# Interface mutations in a minibinder against a Bacteroidota SCP domain-containing protein

Target sequence, from the SCP domain-containing protein: MIRLSQLIILLALLAACHKEGGITRDIKTEMLTAVNTLRQTGCTCGDTFMPPVEPLLWNDTLAMAALEHARDMDAHNYFSHISPGGTSPIQRTMALGYSGNYVTENIARGFSSLDPVMEAWKESEDHCKAMMDPLQTHLGAGNVDTYWVQEFGRE

Starting minibinder, 86 residues: MREIYIFDEGDFDIEDMLENISGENAESVVNDLASYFEKKYGFKLKYIDSSTGKEAVLYVYNDEEAYAIIIKKIGDDIYIYVKKLR

Backbone model:
Amino acid sequence: MIRLSQLIILLALLAACHKEGGITRDIKTEMLTAVNTLRQTGCTCGDTFMPPVEPLLWNDTLAMAALEHARDMDAHNYFSHISPGGTSPIQRTMALGYSGNYVTENIARGFSSLDPVMEAWKESEDHCKAMMDPLQTHLGAGNVDTYWVQEFGRE
Amino acid sequence: MREIYIFDEGDFDIEDMLENISGENAESVVNDLASYFEKKYGFKLKYIDSSTGKEAVLYVYNDEEAYAIIIKKIGDDIYIYVKKLR
């Protein structure tokens, strides 16, 4: 635990440079509800109308992969679907035991809450299409500090 | 050689932006531009990226102004749309 005086000095410096380890939030219910609201109502992604599709089921393996990638990006200060060790979204999910062979991923950085990141993803054609993909059956997601990861998978 | 097209509502120095882009897909370009806008102008940043490599969006902002920078890969070419938000 950081002492109060160290926290005050650290907060002043970290506004410009580096923070202590990122805060993890339990986002399962909020994220699943937000994505499934979009899927159940349909939406226009860019210029393409995406009709309503089946809701996604939560998958704990996809969620762990998402959380670990968000944690990795925060800890190592990078923004990429590919880790510094060279692992892709599907490789990370398979390493944790996910059996599906169709995995897609949305990532975000700089967002402190879910509603703004969902709006940004919805307003982007490619991210919107990833959330509305009728071939996907499962969702896992994670948030560490300002990093957000959605993993979509088909089982 | 791929081409980079910039459509800028923000009156930014397009030639300078181009000199700071080395990436060949939306993800690498969003990281190039994030570094550029933070270093040159001191903007705060938010960004999103999809695993297709075809689209990323960078939001740059401070107390006075904000822009969305939409980066799309279409075929081999990169299209960058700088939209003024505020």
């Amino acid at each position: 635990m950081i002492r109060l005086s160290q926290l005050i000095i650290l907060l002043a410096l970290l506004a410009a440079c580096h923070k202590e380890g990122g805060i993890t939030r339990d986002i399962k219910t909020e994220m699943l509800t937000a994505v499934n609201t979009l899927r159940q109502t349909g939406c226009t992604c860019g210029d393409t109308f995406m009709p309503p599709v089946e809701p996604l089921l939560w998958n704990d393996t996809l969620a762990m992969a998402a959380l670990e990638h968000a944690r990795d990006m925060d800890a190592h200060n990078y923004f990429s679907h590919i880790s510094p060790g060279g692992t892709s979204p599907i490789q990370r999910t398979m390493a944790l035991g996910y059996s599906g062979n169709y995995v897609t991923e949305n990532i975000a950085r700089g967002f402190s809450s879910l509603d703004p990141v969902m709006e940004a993803w919805k307003e982007s054609e490619d991210h919107c299409k990833a959330m509305m993909d009728p071939l996907q059956t499962h969702l896992g997601a994670g948030n560490v500090d300002t990093y957000w990861v959605q993993e979509f998978g088909r089982e | 050689m791929r081409e980079i097209y910039i459509f800028d509502e923000g009156d930014f120095d397009i030639e300078d932006m181009l000199e700071n882009i080395s990436g060949e897909n939306a993800e690498s370009v969003v990281n190039d531009l994030a570094s550029y806008f933070e270093k040159k102008y001191g903007f705060k940043l938010k960004y999103i990226d999809s695993s297709t490599g075809k689209e990323a969006v960078l939001y740059v902002y401070n107390d006075e102004e904000a822009y969305a920078i939409i980066i799309k890969k279409i075929g081999d070419d990169i299209y960058i749309y700088v939209k003024k938000l505020r």

Strand 2 of the binder pairs with a target strand through backbone hydrogen bonds to Ile107 and Arg109. Flanking it are the target's Phe79–His81 loop, a hydrophobic patch around Phe111 and Trp121, and the acidic pair Glu125 and Asp126.

Every effect reported here rests on a modelled interface, so structures and outcomes alike are computed rather than measured. Each variant mutates the incumbent, the best binder so far, and is compared with it.

## p.Lys46Glu/p.Tyr47Asn/p.Glu55Asp

If these mutations are introduced, the predicted verdict for binding is severe impairment. In the starting binder, Lys46 lies against target Gly110 and Phe111, Tyr47 against target Phe79 and Arg109, and Glu55 hydrogen-bonds to target Ser124. The variant cannot be placed reliably on the target, and no single mutation can be blamed.

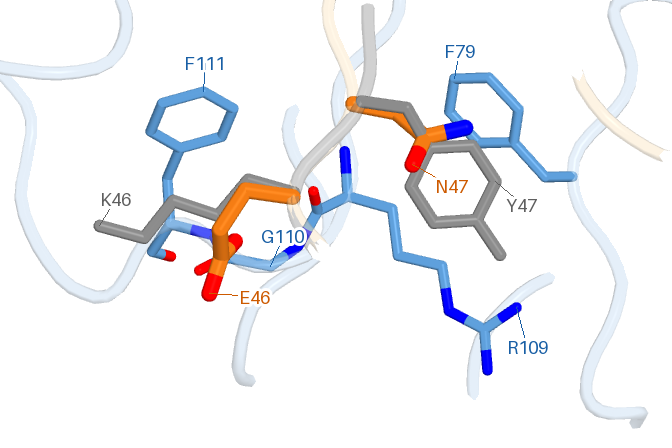
p.Tyr47Asn/p.Lys46Glu overlaid on the earlier pose near target Phe79, Arg109 and Phe111, with old side chains gray, new ones orange and target residues blue. These views use one predicted model apiece and draw its polar contacts as dashes; the text follows the consensus of the predictions, so the two can differ.

## p.Lys46Ala

The binder with p.Lys46Ala is predicted to outbind the incumbent by a wide margin. On strand 2, Ala46 keeps the contacts with target Gly110 and Phe111 and adds Leu13, on a target helix. Binder Tyr61 and Leu85 also gain contacts with that helix, at Leu13 and Gln6 respectively. Removing a long, charged side chain plausibly lets the largely hydrophobic helix settle against the binder. This variant becomes the incumbent.

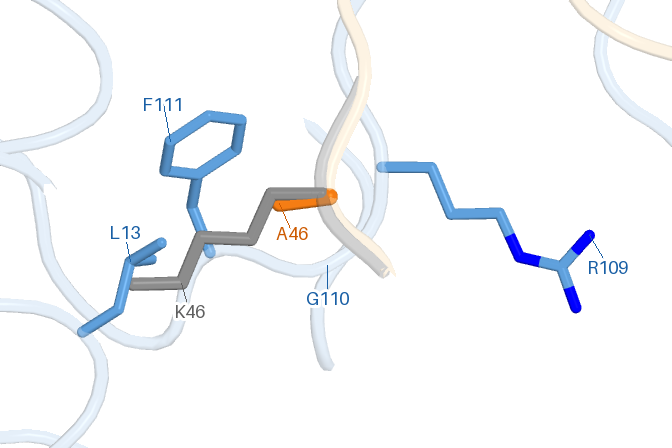
p.Lys46Ala near target Leu13, Gly110 and Phe111, with the old binder overlaid on the new pose.

## p.Tyr61Met

For predicted binding, p.Tyr61Met is detrimental. Tyr61, on binder strand 3, rests against target Leu13, whereas methionine finds no lasting partner. A broad ring may cover the leucine better than a flexible chain does.

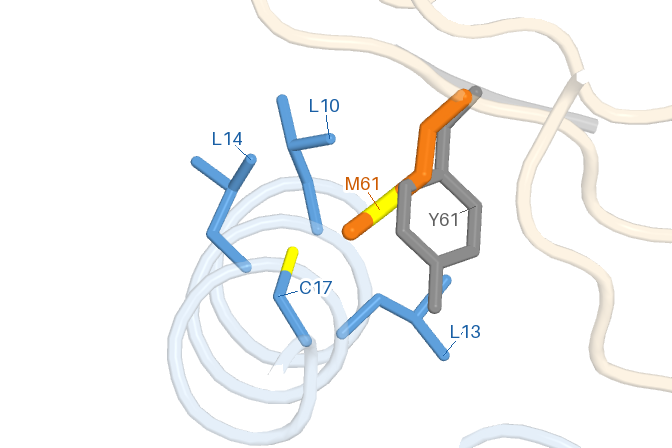
p.Tyr61Met beside target Leu10, Leu13 and Leu14.

## p.Glu27Lys

With the incumbent as the baseline, p.Glu27Lys sharply lowers computed affinity. From binder helix 2, Glu27 hydrogen-bonds to target Ser80 and the His81 backbone. Lysine, whose charged tip cannot accept hydrogen bonds, only grazes the loop, and binder Asn31 loses its bond to the target Phe79 backbone. Contacts gained elsewhere apparently fail to compensate.

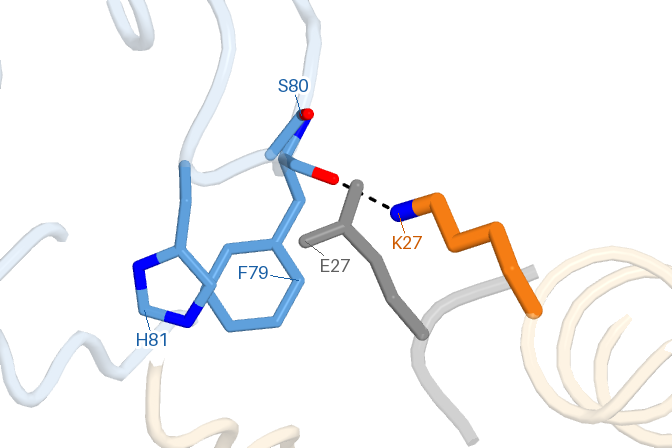
p.Glu27Lys beside target Phe79, Ser80 and His81.

## p.Asp49His

Relative to the incumbent, p.Asp49His seems to strongly disfavor complex formation in the model. Asp49, on binder strand 2, sits against target Phe79 and Ile107 and hydrogen-bonds to His81. Histidine retains the hydrogen bonds but leans on His81 instead of Ile107, and binder Lys72 loses its salt bridge to target Glu125. The ring may be too bulky here.

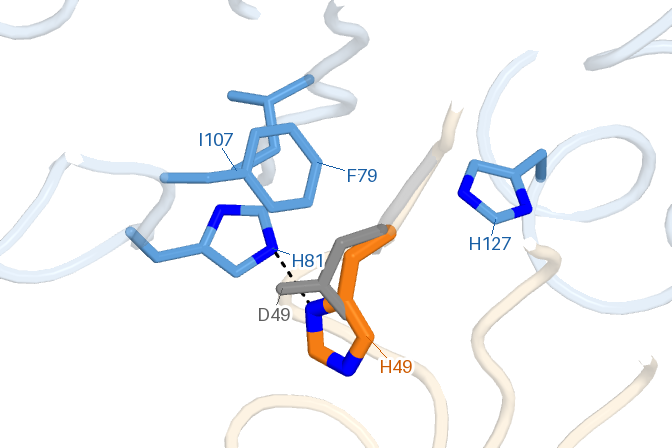
p.Asp49His among target Phe79, His81, Ile107 and His127.

## p.Tyr61Lys

As a result of p.Tyr61Lys, predicted affinity decreases steeply. The ring that meets target Leu13 is gone, and no dependable binding arrangement emerges. A charge is probably ill suited to this leucine-rich surface.

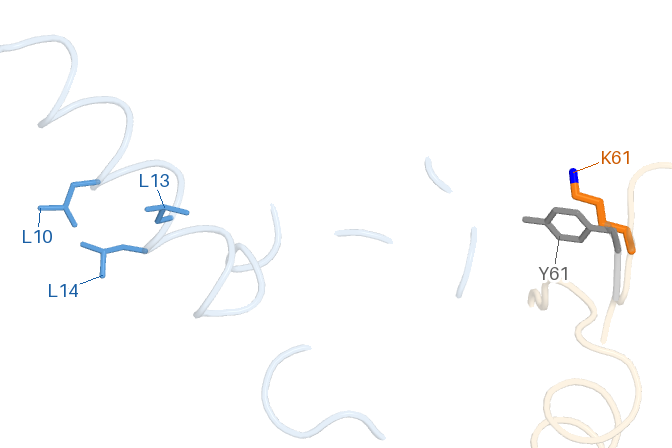
p.Tyr61Lys beside target Leu10, Leu13 and Leu14.

## p.Glu27His/p.Glu55Pro/p.Lys72Ile

If this combination is introduced, the expected result is greatly impaired binding. It replaces three polar partners of the target: Glu27 (bonded to Ser80), Glu55 (to Ser124) and Lys72 (to Glu125). Proline may also distort binder strand 3, but the modelled complex is too uncertain to separate these causes.

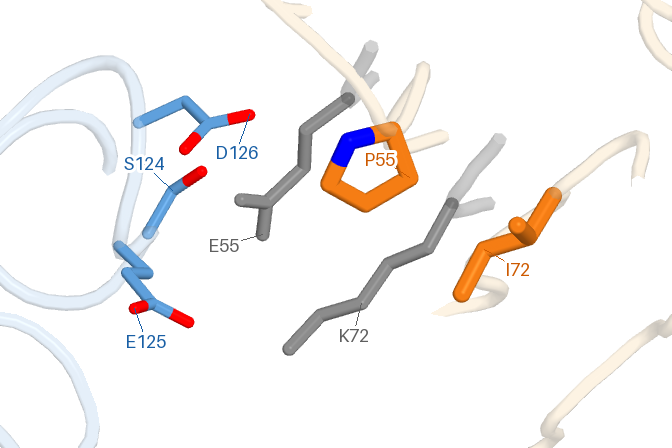
p.Glu55Pro/p.Lys72Ile near target Ser124, Glu125 and Asp126.

## p.Ser50Ala/p.Lys84Tyr/p.Arg86Trp

The binder with these mutations is predicted to underperform the incumbent substantially. On strand 2, Ala50 keeps the backbone bonds to target His81 and His127 but lacks the hydroxyl that bonds to Asp126. On binder strand 5, position 84 has no persistent contact before or after, while Trp86 touches target Leu10 but loses arginine's contact with Leu14. Either loss could contribute.

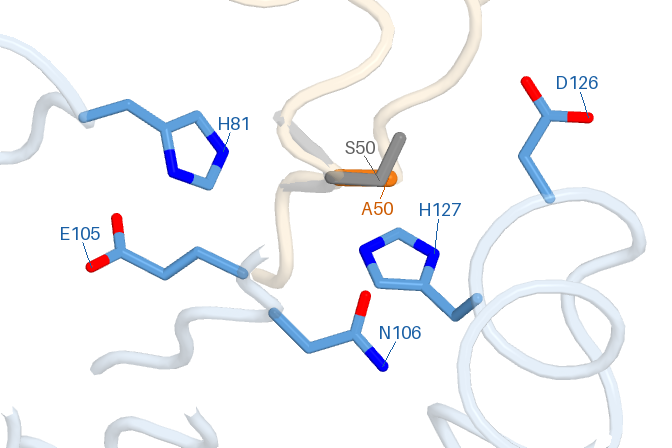
p.Ser50Ala near target His81, Asp126 and His127.

## p.Asp49Gln

For modelled binding, p.Asp49Gln is highly detrimental. Glutamine still touches target Phe79 and Ile107, but its side-chain hydrogen bond goes to the Phe79 backbone instead of His81. Binder Ser51 also loses a bond to the target Glu105 backbone. Together with the histidine result, this suggests that position 49 has little room for longer side chains.

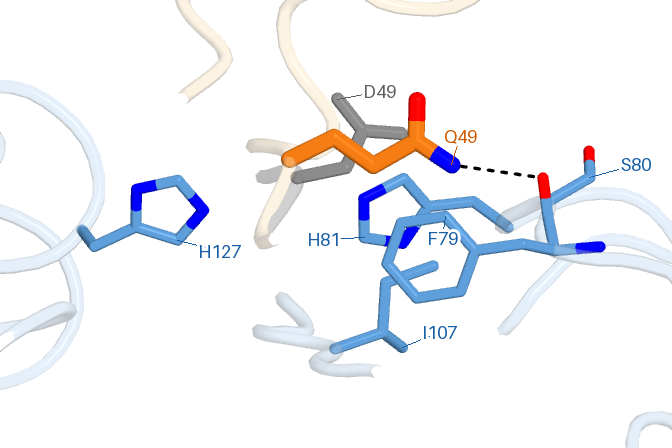
p.Asp49Gln among target Phe79, His81 and Ile107.

## p.Tyr47Leu/p.Asp49Ser/p.Tyr61Trp

Against the incumbent baseline, this combination raises predicted affinity. Leu47 keeps the contact with target Phe79 and the backbone pairing with Arg109, although tyrosine's side-chain interactions with Arg109 disappear. Ser49 reproduces aspartate's contacts, including the bond to target His81, in a small, uncharged form. Trp61 offers target Leu13 a larger aromatic face. The gain cannot be assigned to one mutation, and all three join p.Lys46Ala in the new incumbent.

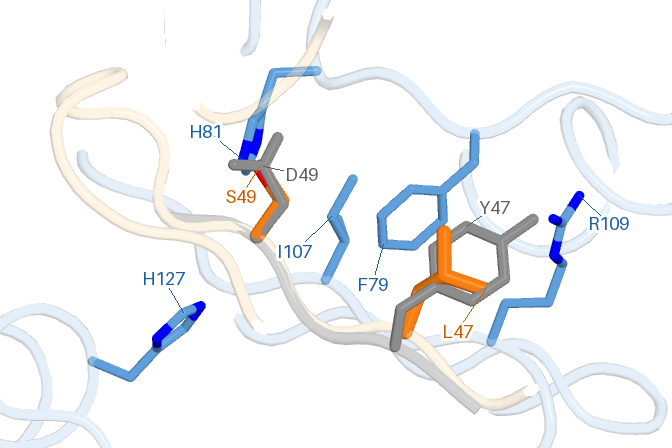
p.Asp49Ser/p.Tyr47Leu near target Phe79, His81, Ile107 and Arg109.

## p.Ser50Glu/p.Glu55Lys/p.Arg86Asn

Relative to the new incumbent, these mutations seem to strongly disfavor the modelled complex. Glu50 replaces serine's hydrogen bond to target Asp126 with a close approach of like charges, and Asn86 loses arginine's now marginal contact with target Leu10 and Leu14. Lys55 forms salt bridges with target Glu125 and Asp126, but binder Lys72 and Thr52 lose their respective bonds to those residues. Repulsion at position 50 is a plausible cause, though it is not tested alone.

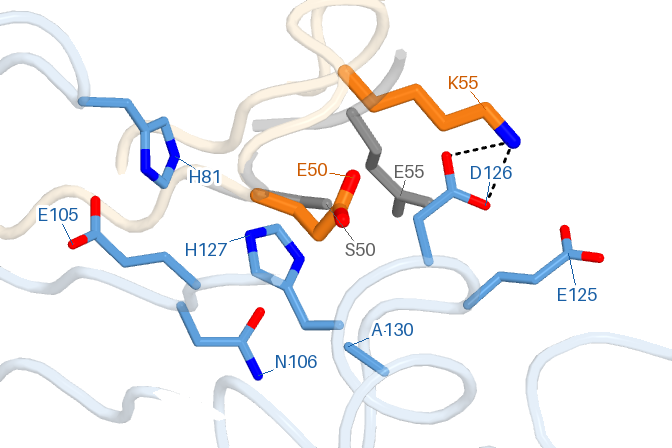
p.Ser50Glu/p.Glu55Lys near target Glu125, Asp126 and His127.

## p.Ile48Lys/p.Ala56Gly/p.Asn62Ala

As a result of these mutations, computed affinity falls sharply. Ile48, on binder strand 2, nestles among target Ala108, Phe111, Ala120, Trp121 and His127. By contrast, binder Ala56 only brushes His127, and the binder's loop residue Asn62 has no stable contact. The variant has no trustworthy placement, plausibly because lysine brings a charge into a hydrophobic pocket, although glycine could also loosen strand 3.

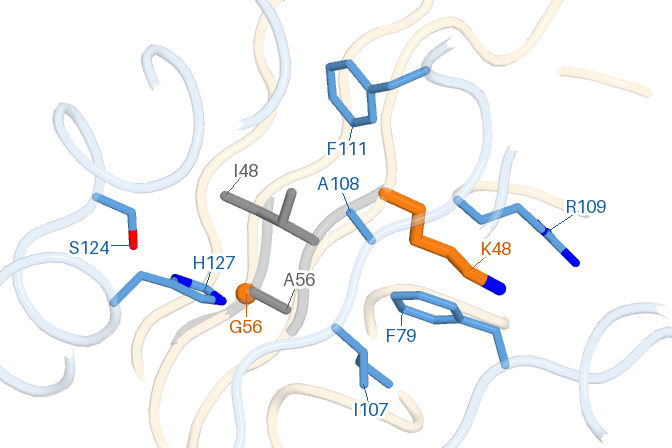
p.Ile48Lys/p.Ala56Gly overlaid on the earlier pose near target Ala108, Phe111 and His127.

## p.Glu55Asp

If p.Glu55Asp is introduced alone, the predicted verdict is essentially no change. The shorter side chain gives up the bond to target Ser124 but bonds to the backbone of Glu125 as well as Asp126, remaining near both negative charges. The exchange appears even, and the incumbent stays.

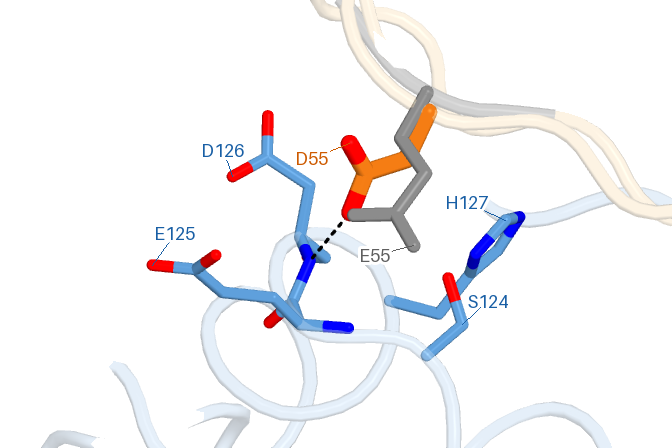
p.Glu55Asp beside target Ser124, Glu125 and Asp126.

## p.Ile48Pro

The binder with p.Ile48Pro is expected to fall far short of the incumbent. Isoleucine's fit against target Phe111, Trp121 and their neighbours gives way to an unresolved binding mode. Proline probably fills the pocket poorly and disturbs the strand that pairs with the target.

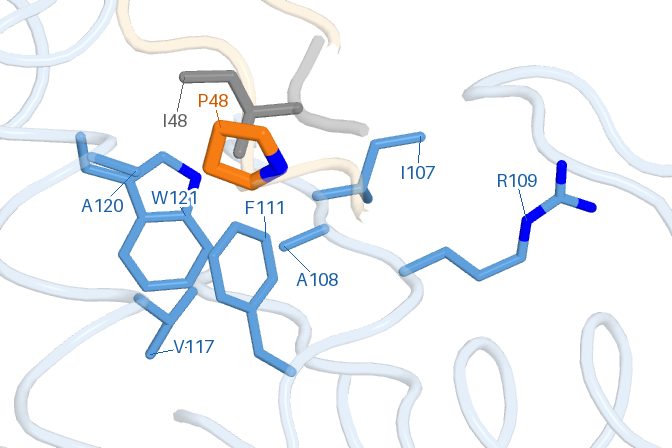
p.Ile48Pro overlaid on the earlier pose near target Ala108, Phe111, Ala120 and Trp121.

## p.Ser51Ala

For predicted binding, p.Ser51Ala is about neutral. This binder loop position keeps its contacts with target His81 but loses those with Glu105. The side-chain bond from binder Ser49 to His81 and the salt bridge from binder Lys72 to target Glu125 also disappear. The contacts do not explain why so little changes, and the mutation is not carried forward.

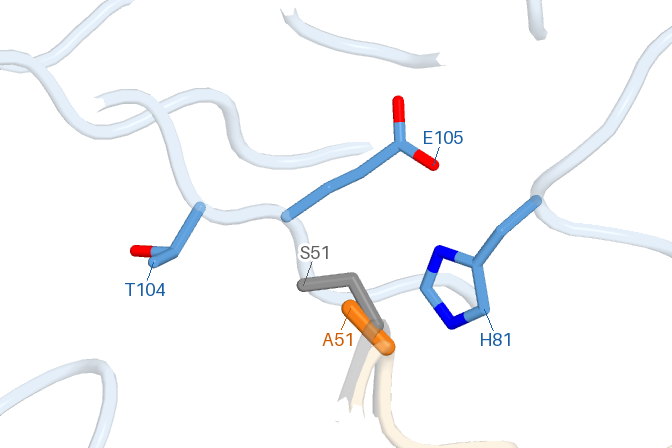
p.Ser51Ala beside target His81, Thr104 and Glu105.

## p.Lys46Ala/p.Tyr47Leu/p.Asp49Ser/p.Tyr61Trp

The best design overall carries these four mutations. Its interface is modelled with confidence, and it is predicted to bind far better than the starting minibinder.

Final sequence: MREIYIFDEGDFDIEDMLENISGENAESVVNDLASYFEKKYGFKLALISSSTGKEAVLYVWNDEEAYAIIIKKIGDDIYIYVKKLR

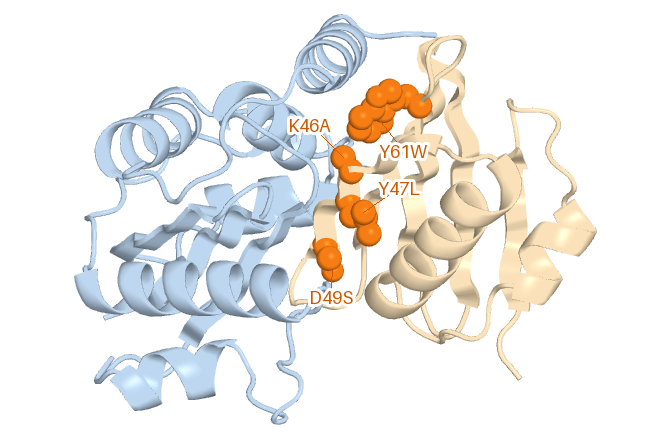
The whole final complex, with the target pale blue, the binder pale orange and side chains that differ from the start as orange spheres.

The predictions favor a binder whose strand 2 pairs with the target and carries a small residue at 46, a branched hydrophobic one at 48 and a short polar one at 49. Leucine or tyrosine at 47 covers target Phe79, and serine at 50 bonds to target Asp126, although these two preferences rest on combined mutations. Beyond the strand, they favor glutamate at 27 for the target's Ser80 loop and an aromatic residue at 61 for its Leu13. Binder positions 51 and 55 tolerate conservative changes.

The predictions argue against lysine at 27, 46 or 61, methionine at 61, longer side chains at 49 and proline at 48. Less certainly, they also disfavor a positive charge at 48 and a negative one at 50.